Minibinder variants against the S1 motif domain of ribosomal protein bS1

The target is the S1 motif domain of small ribosomal subunit protein bS1 from Streptococcus pneumoniae.

Target sequence: GDVVEGTVKRLTDFGAFVEVLPGIDGLVHVSQISHKRIENPKEALKVGQEVQVKVLEVNADAERVSLSIK

Starting minibinder: SQGEEERRKENSRILKAMLLEIIPETIEMAKEKAGKHGSDDGERLVAALERLLRRVRRVAADDPKGVFRLYSRFADLIEAMDEELKALARQ

Folding the sequences together gives this model.
């Protein structure tokens, strides 16, 4: 459950899905992205970008991980 | 082990607190988008988020499986909303 590098796989209006293990991703909500904007996360992140995230819990069967920015 | 279990419970409390912050913001964003499109699908997704928030409020903060399930449901709803909005943009 520590800080790891994840890769941004998908951008949505509500946040980014970040892959931390092959096939396992978690959501980073737009409000968690530093330097807050009311706009789209595309202004702060790009698909393929590596970001630092804290892993809270992993469930490989569900292919999901819960993430926090610090 | 006992130390690992306590760490999972602490992470669960952090995750619940995070969900309580981000779900209401997402509901407001979804309402704005549904209002612009006037679609039943937007209203349905907002209702699902509101039900999810109520469940997050009730779940025990130190129940890692319960809290994680709700986080996973939230992520699934975000994917569904994104698919709907992208489909509408292509129409």
């Amino acid at each position: 459950g520590d800080v790891v590098e994840g890769t941004v796989k998908r951008l949505t209006d509500f946040g980014a899905f970040v892959e931390v293990l092959p096939g396992i991703d978690g959501l980073v909500h737009v409000s968690q992205i530093s330097h807050k904007r009311i706009e789209n996360p595309k202004e702060a992140l790009k698909v393929g970008q590596e970001v630092q995230v804290k892993v809270l819990e992993v469930n490989a069967d569900a292919e999901r991980v819960s993430l926090s920015i610090k | 082990s006992q130390g690992e279990e306590e760490r999972r419970k602490e992470n669960s409390r952090i995750l619940k607190a995070m969900l309580l912050e981000i779900i209401p913001e997402t509901i407001e964003m979804a309402k704005e988008k549904a209002g612009k499109h006037g679609s039943d699908d937007g209203e349905r997704l907002v209702a699902a988020l509101e039900r999810l928030l109520r469940r997050v409020r009730r779940v025990a903060a130190d129940d890692p499986k319960g809290v994680f399930r709700l986080y996973s449901r939230f992520a699934d709803l975000i994917e569904a909303m994104d698919e709907e909005l992208k489909a509408l943009a292509r129409q």

However plausible they look, all structures and binding effects described here are computed rather than measured.

The first design is A75W/M81K. In the starting binder, A75 rests against target R64 and M81 against target F14, both from helix 3. Swap in this pair and predicted binding ends up weaker, so the start remains the running best. W75 spreads over target F17, D25, G26, L27 and R64, while K81 has no lasting contact. Lost hydrophobic cover on F14 or crowding by the tryptophan could be responsible, but the two mutations are not tested separately.

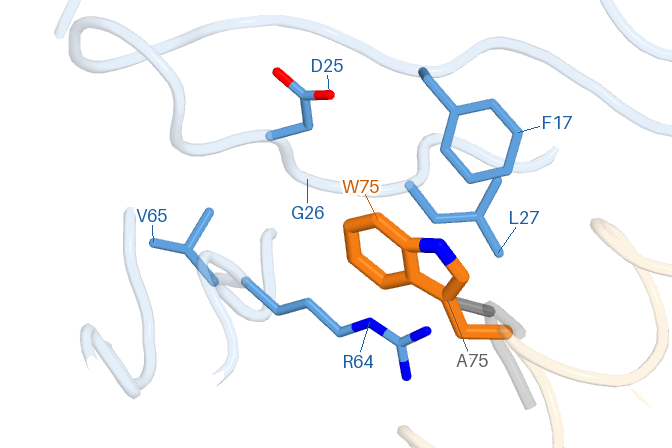
A75W near target F17, L27 and R64, with the old side chain in gray, the new one in orange and target residues in blue. Each close-up shows one of several predicted models, with close polar atoms joined by dashes; a bond that most other predictions lack is treated as absent in the text.

R8Y replaces an arginine on binder helix 1 that forms a salt bridge with target E57. Against the running best, the variant ties on predicted affinity and is not kept. The tyrosine finds no steady partner, which suggests that this salt bridge contributes little.

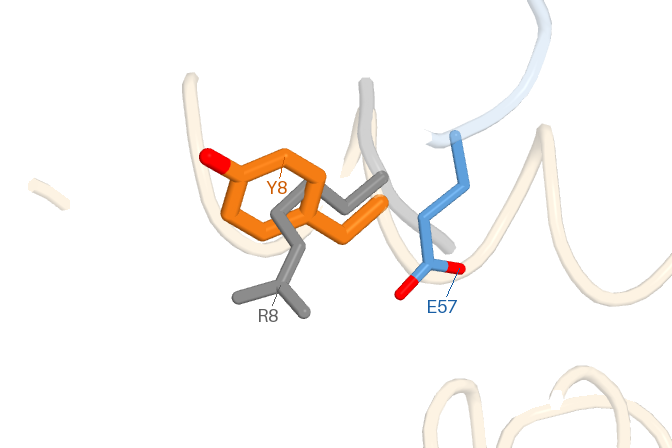
R8Y beside target E57.

M29R changes a helix 1 methionine that lies against target F14 and V30. Carrying M29R, the binder is expected to attach with about equal firmness, and the methionine stays. The arginine keeps both contacts and adds hydrogen bonds to the backbone of target I38 and E39. Its long aliphatic stem probably stands in for methionine, with no evident profit from the added bonds.

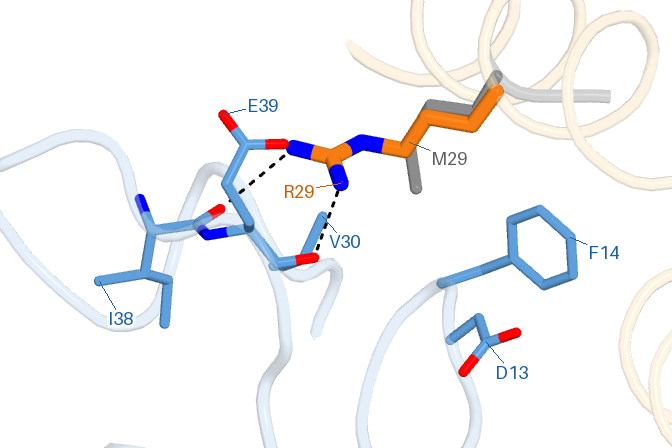
M29R with target F14, V30, I38 and E39.

I22Q alters a helix 1 isoleucine that sits against target H29. The thing to know about I22Q is that it strengthens the modelled interaction, and this design becomes the running best. Glutamine still touches H29. Elsewhere, binder F74 gains contact with target H29, binder A75 reaches target F17, and binder M18 moves from target Q32 to S68. A polar neighbor may suit the histidine and let the helices settle differently, though the contacts at position 22 alone do not explain the gain.

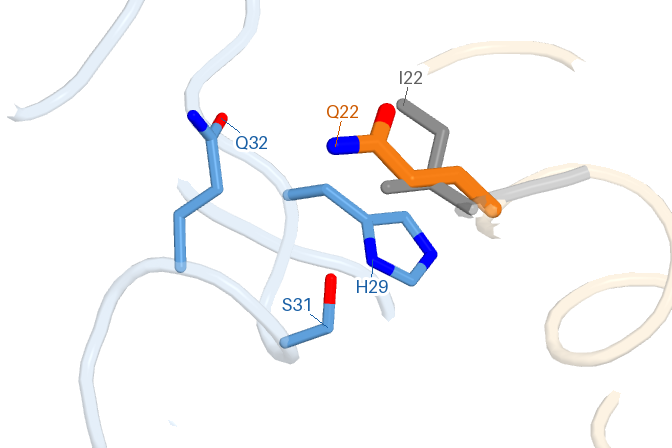
I22Q with target H29, S31 and Q32.

R7S, made on the I22Q background, shortens a helix 1 arginine that only grazes target G1 and D2. Swap in R7S and the binder is predicted to bind much like the running best, which stays as it is. Serine makes no regular contact with the target, and there seems to be little here to lose.

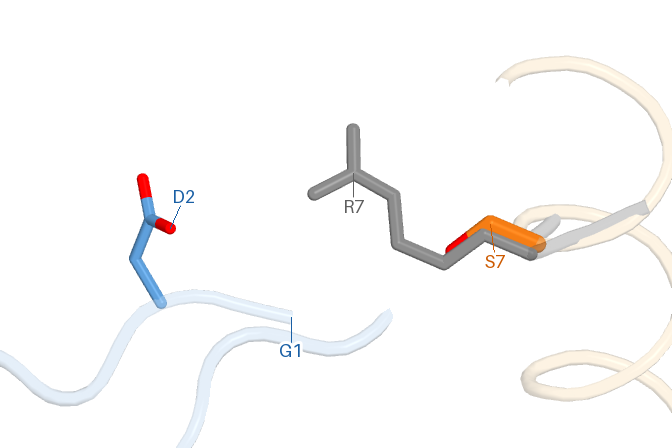
R7S near target G1 and D2.

R8K returns to the binder arginine paired with target E57. Against the running best, the R8K variant comes out level on computed affinity and is set aside. Lysine keeps the charge but hardly reaches E57. As with tyrosine, the salt bridge appears dispensable.

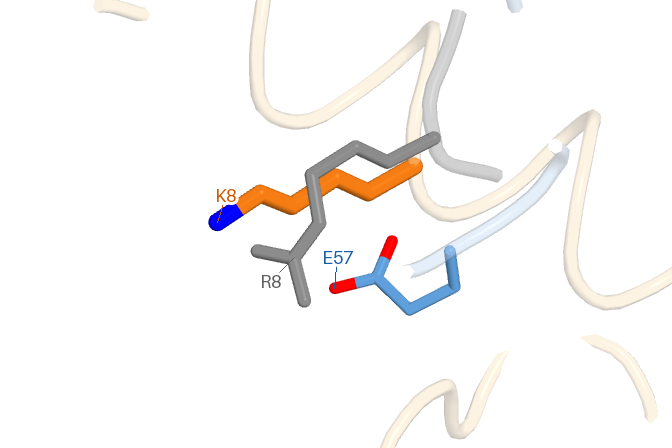
R8K beside target E57.

D76L replaces a helix 3 aspartate that forms a salt bridge with target R64. Carrying D76L, the binder is predicted to attach less firmly, so D76 stays. Leucine only brushes R64, binder A75 loses its contact with that arginine, and the bridge from binder E83 to target R10 also goes. The acid probably helps hold R64 against the helix, which a nonpolar side chain does less well.

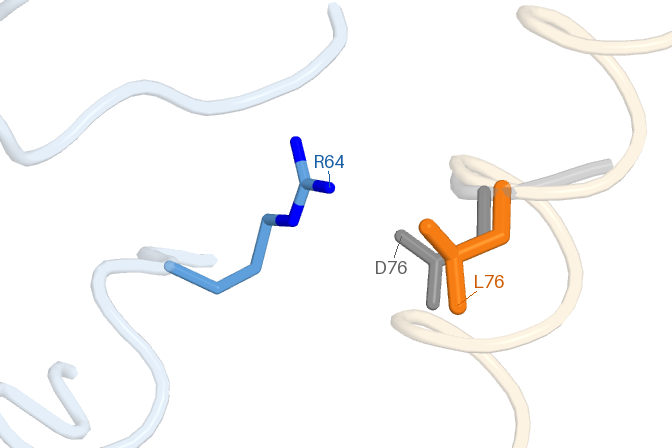
D76L beside target R64.

E83D shortens a helix 3 glutamate paired with target R10. In the prediction, E83D leaves the strength of the interaction essentially alone, and the running best is unchanged. Aspartate preserves the salt bridge, and binder E79 gains contacts with R10. Either length of acid seems to serve.

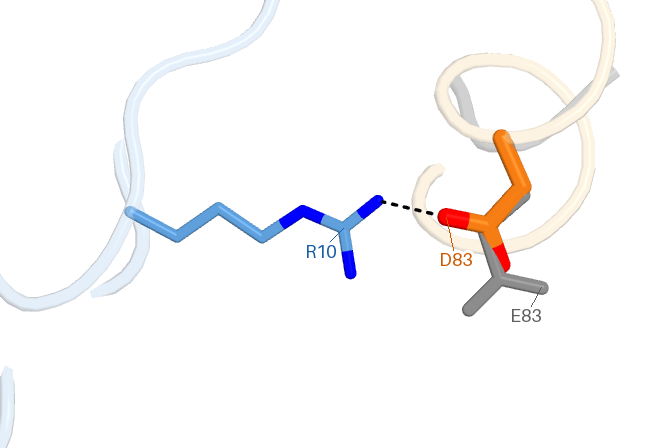
E83D beside target R10.

Q22N/Y71N changes helices 1 and 3 together. Binder Q22 touches target H29, while binder Y71 hydrogen bonds to the backbone of target L27 and V65 and lies along R64, V65 and S66. Swap in both and the result is a weaker predicted binder, so neither is kept. N22 stays on H29 and adds hydrogen bonds to target H29 and S31, but N71 makes only a hydrogen bond to target S66. Losing the tyrosine's ring and its reach to the backbone is a plausible cause, although Q22N may share the blame.

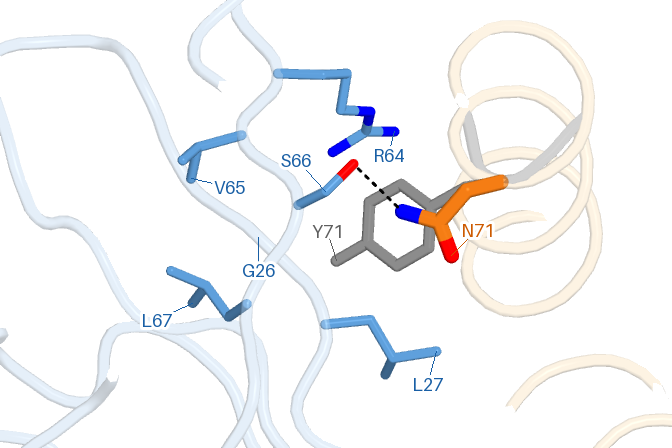
Y71N with target L27, R64, V65 and S66.

M29W puts a large ring where the binder's methionine meets target F14 and V30. Against the running best, this variant loses on predicted affinity and is dropped. Tryptophan keeps F14 but trades V30 for target R37 and E39. Since arginine is tolerated, the site may prefer a slender, flexible chain to a rigid, bulky one.

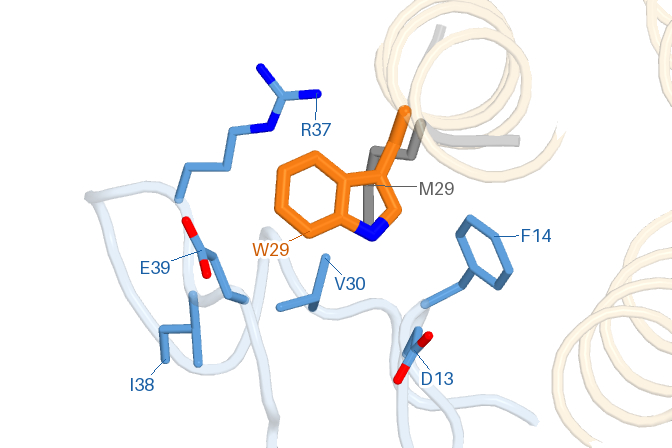
M29W with target F14, V30, R37 and E39.

N11K replaces a helix 1 asparagine that rests on target L56 and hydrogen bonds to its backbone. Carrying N11K, the binder is expected to hold the target less firmly, and N11 is retained. Lysine still touches L56 and forms a salt bridge with target D2, but the backbone bond is gone. A short amide placed against the strand is apparently worth more than a flexible charge pair near the end of the target chain.

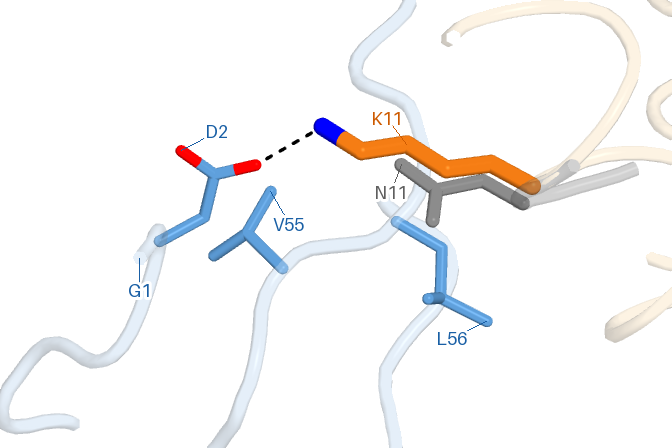
N11K with target D2, V55 and L56.

M18D introduces an acid where a helix 1 methionine leans on target S68. M18D makes no real difference to the predicted strength of the interaction and is not carried forward. Aspartate hydrogen bonds to target Q32 instead, so one modest contact may simply be replacing another.

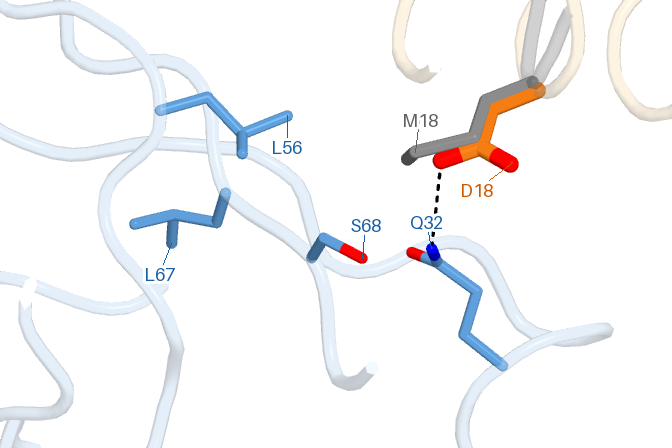
M18D with target Q32 and S68.

D82M removes a helix 3 aspartate that forms a salt bridge with target R10 and touches target T12. Swap in D82M and predicted binding ends up far weaker, so the aspartate stays. Methionine touches both residues but cannot pair with the arginine's charge. Binder A30, Y71 and A75 also lose contacts with target F14, R64 and F17, respectively. The charge pair probably helps seat the binder in a way that packing alone cannot.

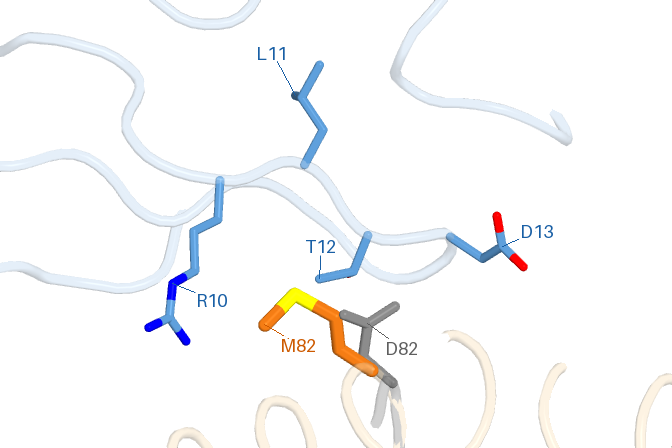
D82M with target R10 and T12.

I78L changes the shape of a helix 3 residue nestled among target F14, F17 and L27. Against the running best, the I78L variant loses on modelled affinity and is discarded. Leucine keeps F14 and L27 but misses F17, and the salt bridge from binder D82 to target R10 disappears. The two side chains are the same size, so the position of the branch likely matters in this hydrophobic patch.

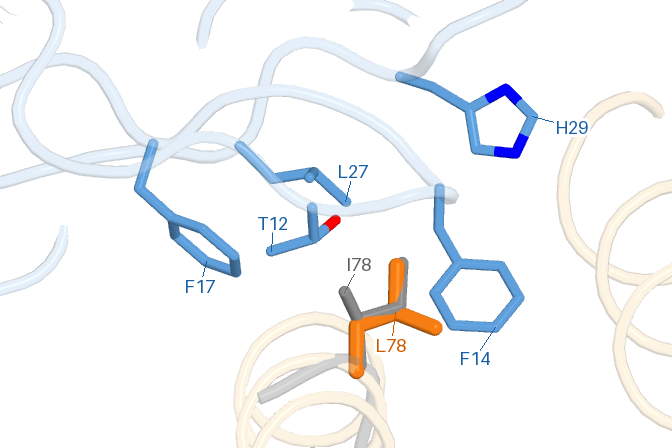
I78L among target F14, F17 and L27.

I14E/E83D combines a change on helix 1, where binder I14 only skims target L56, with the shortening of the acid that pairs with target R10. Carrying both, the binder is predicted to attach slightly more firmly, and they join I22Q in the running best. E14 lies against L56, forms a salt bridge with target K54 and hydrogen bonds to target S68, while D83 keeps its bridge. Because E83D alone is neutral, the new polar contacts of E14 are the likelier source of the gain, though the mutations may cooperate.

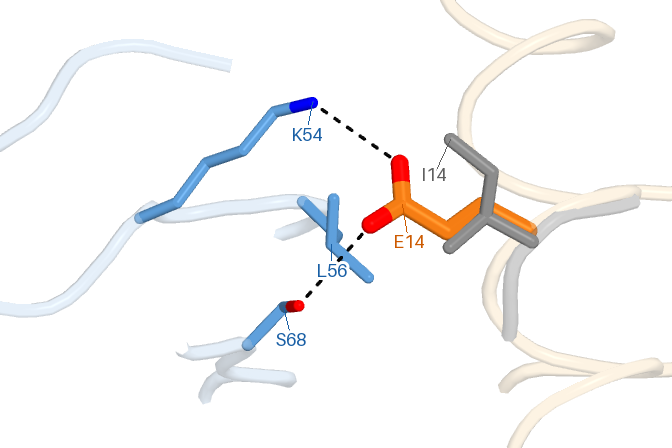
I14E with target K54, L56 and S68.

E25T/F68N replaces binder E25, which touches target H29 from helix 1, and binder F68, which covers target E57, N59, R64, V65 and S66 from helix 3. The thing to know about this pair is that it leaves predicted binding about where it is, and neither mutation is adopted. T25 still meets H29, N68 keeps only E57, and binder S72 picks up contacts with target N59 and R64. The ring may matter less than its footprint suggests, or T25 and the S72 contacts may compensate.

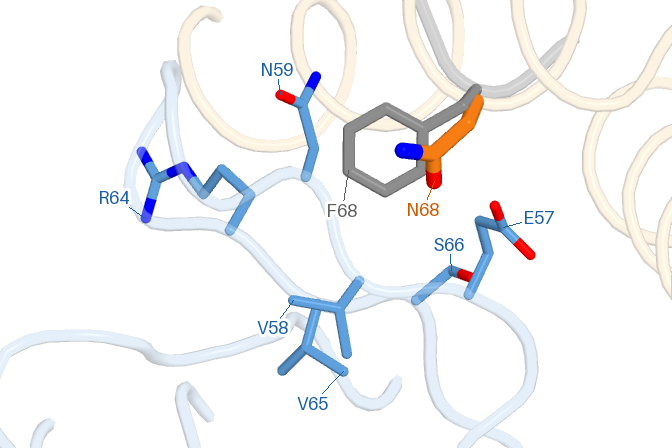
F68N with target E57, N59, R64, V65 and S66.

I78G strips away the binder side chain that sits among target F14, F17 and L27. Swap in I78G and the binder ends up weaker in the prediction, so I78 stays. Glycine retains only a faint contact with F14. It probably leaves the patch unfilled and may also loosen the helix. Like leucine, it fails to reach F17.

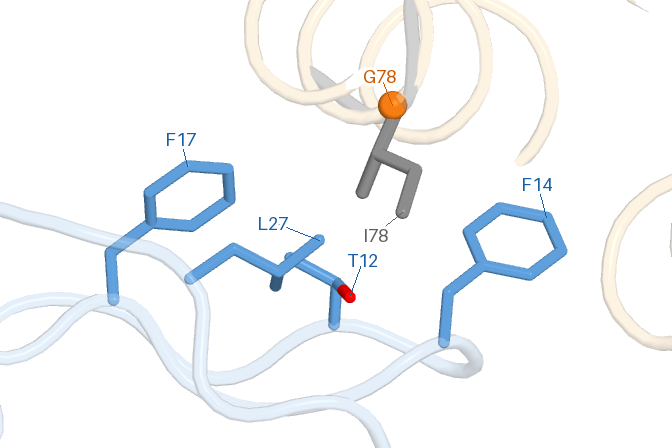
I78G among target F14, F17 and L27.

A30E puts a charge on helix 1 where alanine touches target F14. Against the running best, the A30E variant ties on expected affinity and is left out. Glutamate makes only glancing contact with the ring, suggesting that this position supplies a minor part of the packing around F14.

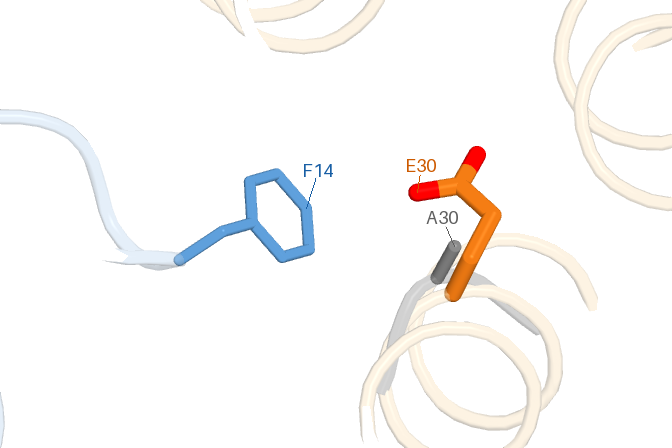
A30E beside target F14.

E79L replaces a helix 3 glutamate that forms salt bridges with target R10 and R64, makes a backbone hydrogen bond with R10, lies against R10 and F17, and sits near the like charge of target D25. Carrying E79L, the binder is computed to attach slightly more firmly, making this the running best. Leucine keeps the packing against R10 and F17 without the polar bonds, and binder S72 gains hydrogen bonds to target R64. Relief of the repulsion from D25 and a more hydrophobic neighbor for F17 may just outweigh the lost bridges.

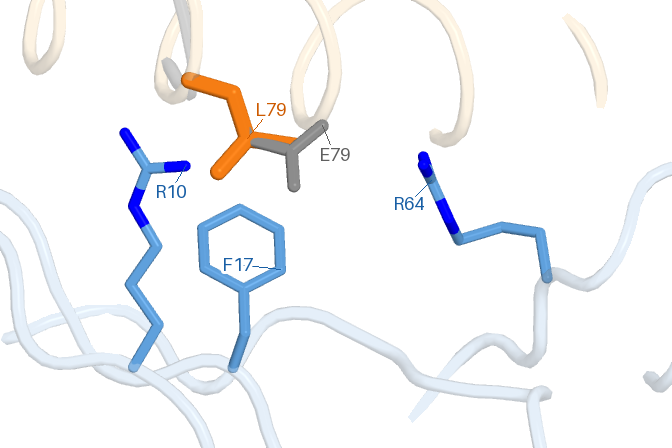
E79L with target R10, F17 and R64.

The best design overall is I14E/I22Q/E79L/E83D. It is predicted to bind far better than the start, and its interface is modelled with confidence.

Final sequence: SQGEEERRKENSRELKAMLLEQIPETIEMAKEKAGKHGSDDGERLVAALERLLRRVRRVAADDPKGVFRLYSRFADLILAMDDELKALARQ

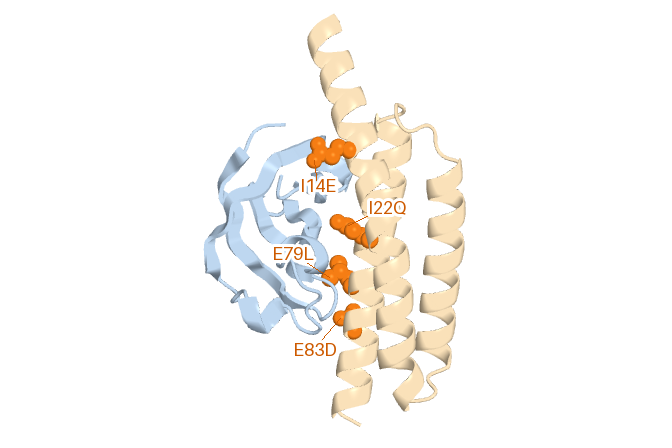
The whole final complex, with the target in pale blue, the binder in pale orange and the side chains of I14E/I22Q/E79L/E83D as orange spheres.

The predictions favor a binder that covers target F14, F17 and L27 with well-fitted hydrophobic side chains. Isoleucine at binder position 78 does better than leucine or glycine, with F74, M81 and L85 packing around it. Leucine has a slight edge over glutamate at 79, close to target D25, and position 29 suits a flexible methionine or arginine. Beside this patch, the predictions favor acids facing the target's arginines: above all binder D82 for target R10, then binder D76 for target R64, with either acid acceptable at 83. On helix 1, they favor asparagine at 11 for the backbone of target L56, glutamine at 22 beside target H29, and probably glutamate at 14 for target K54 and S68.

Binder positions 7, 8, 18 and 30 tolerate the mutations tried, as do 25 and 68 when changed together. The predictions argue against nonpolar replacements for binder D76 or D82, lysine at 11 and tryptophan at 29. They also disfavor A75W/M81K and Q22N/Y71N, so keeping binder Y71, A75 and M81 is the cautious choice, although that evidence comes only from paired mutations.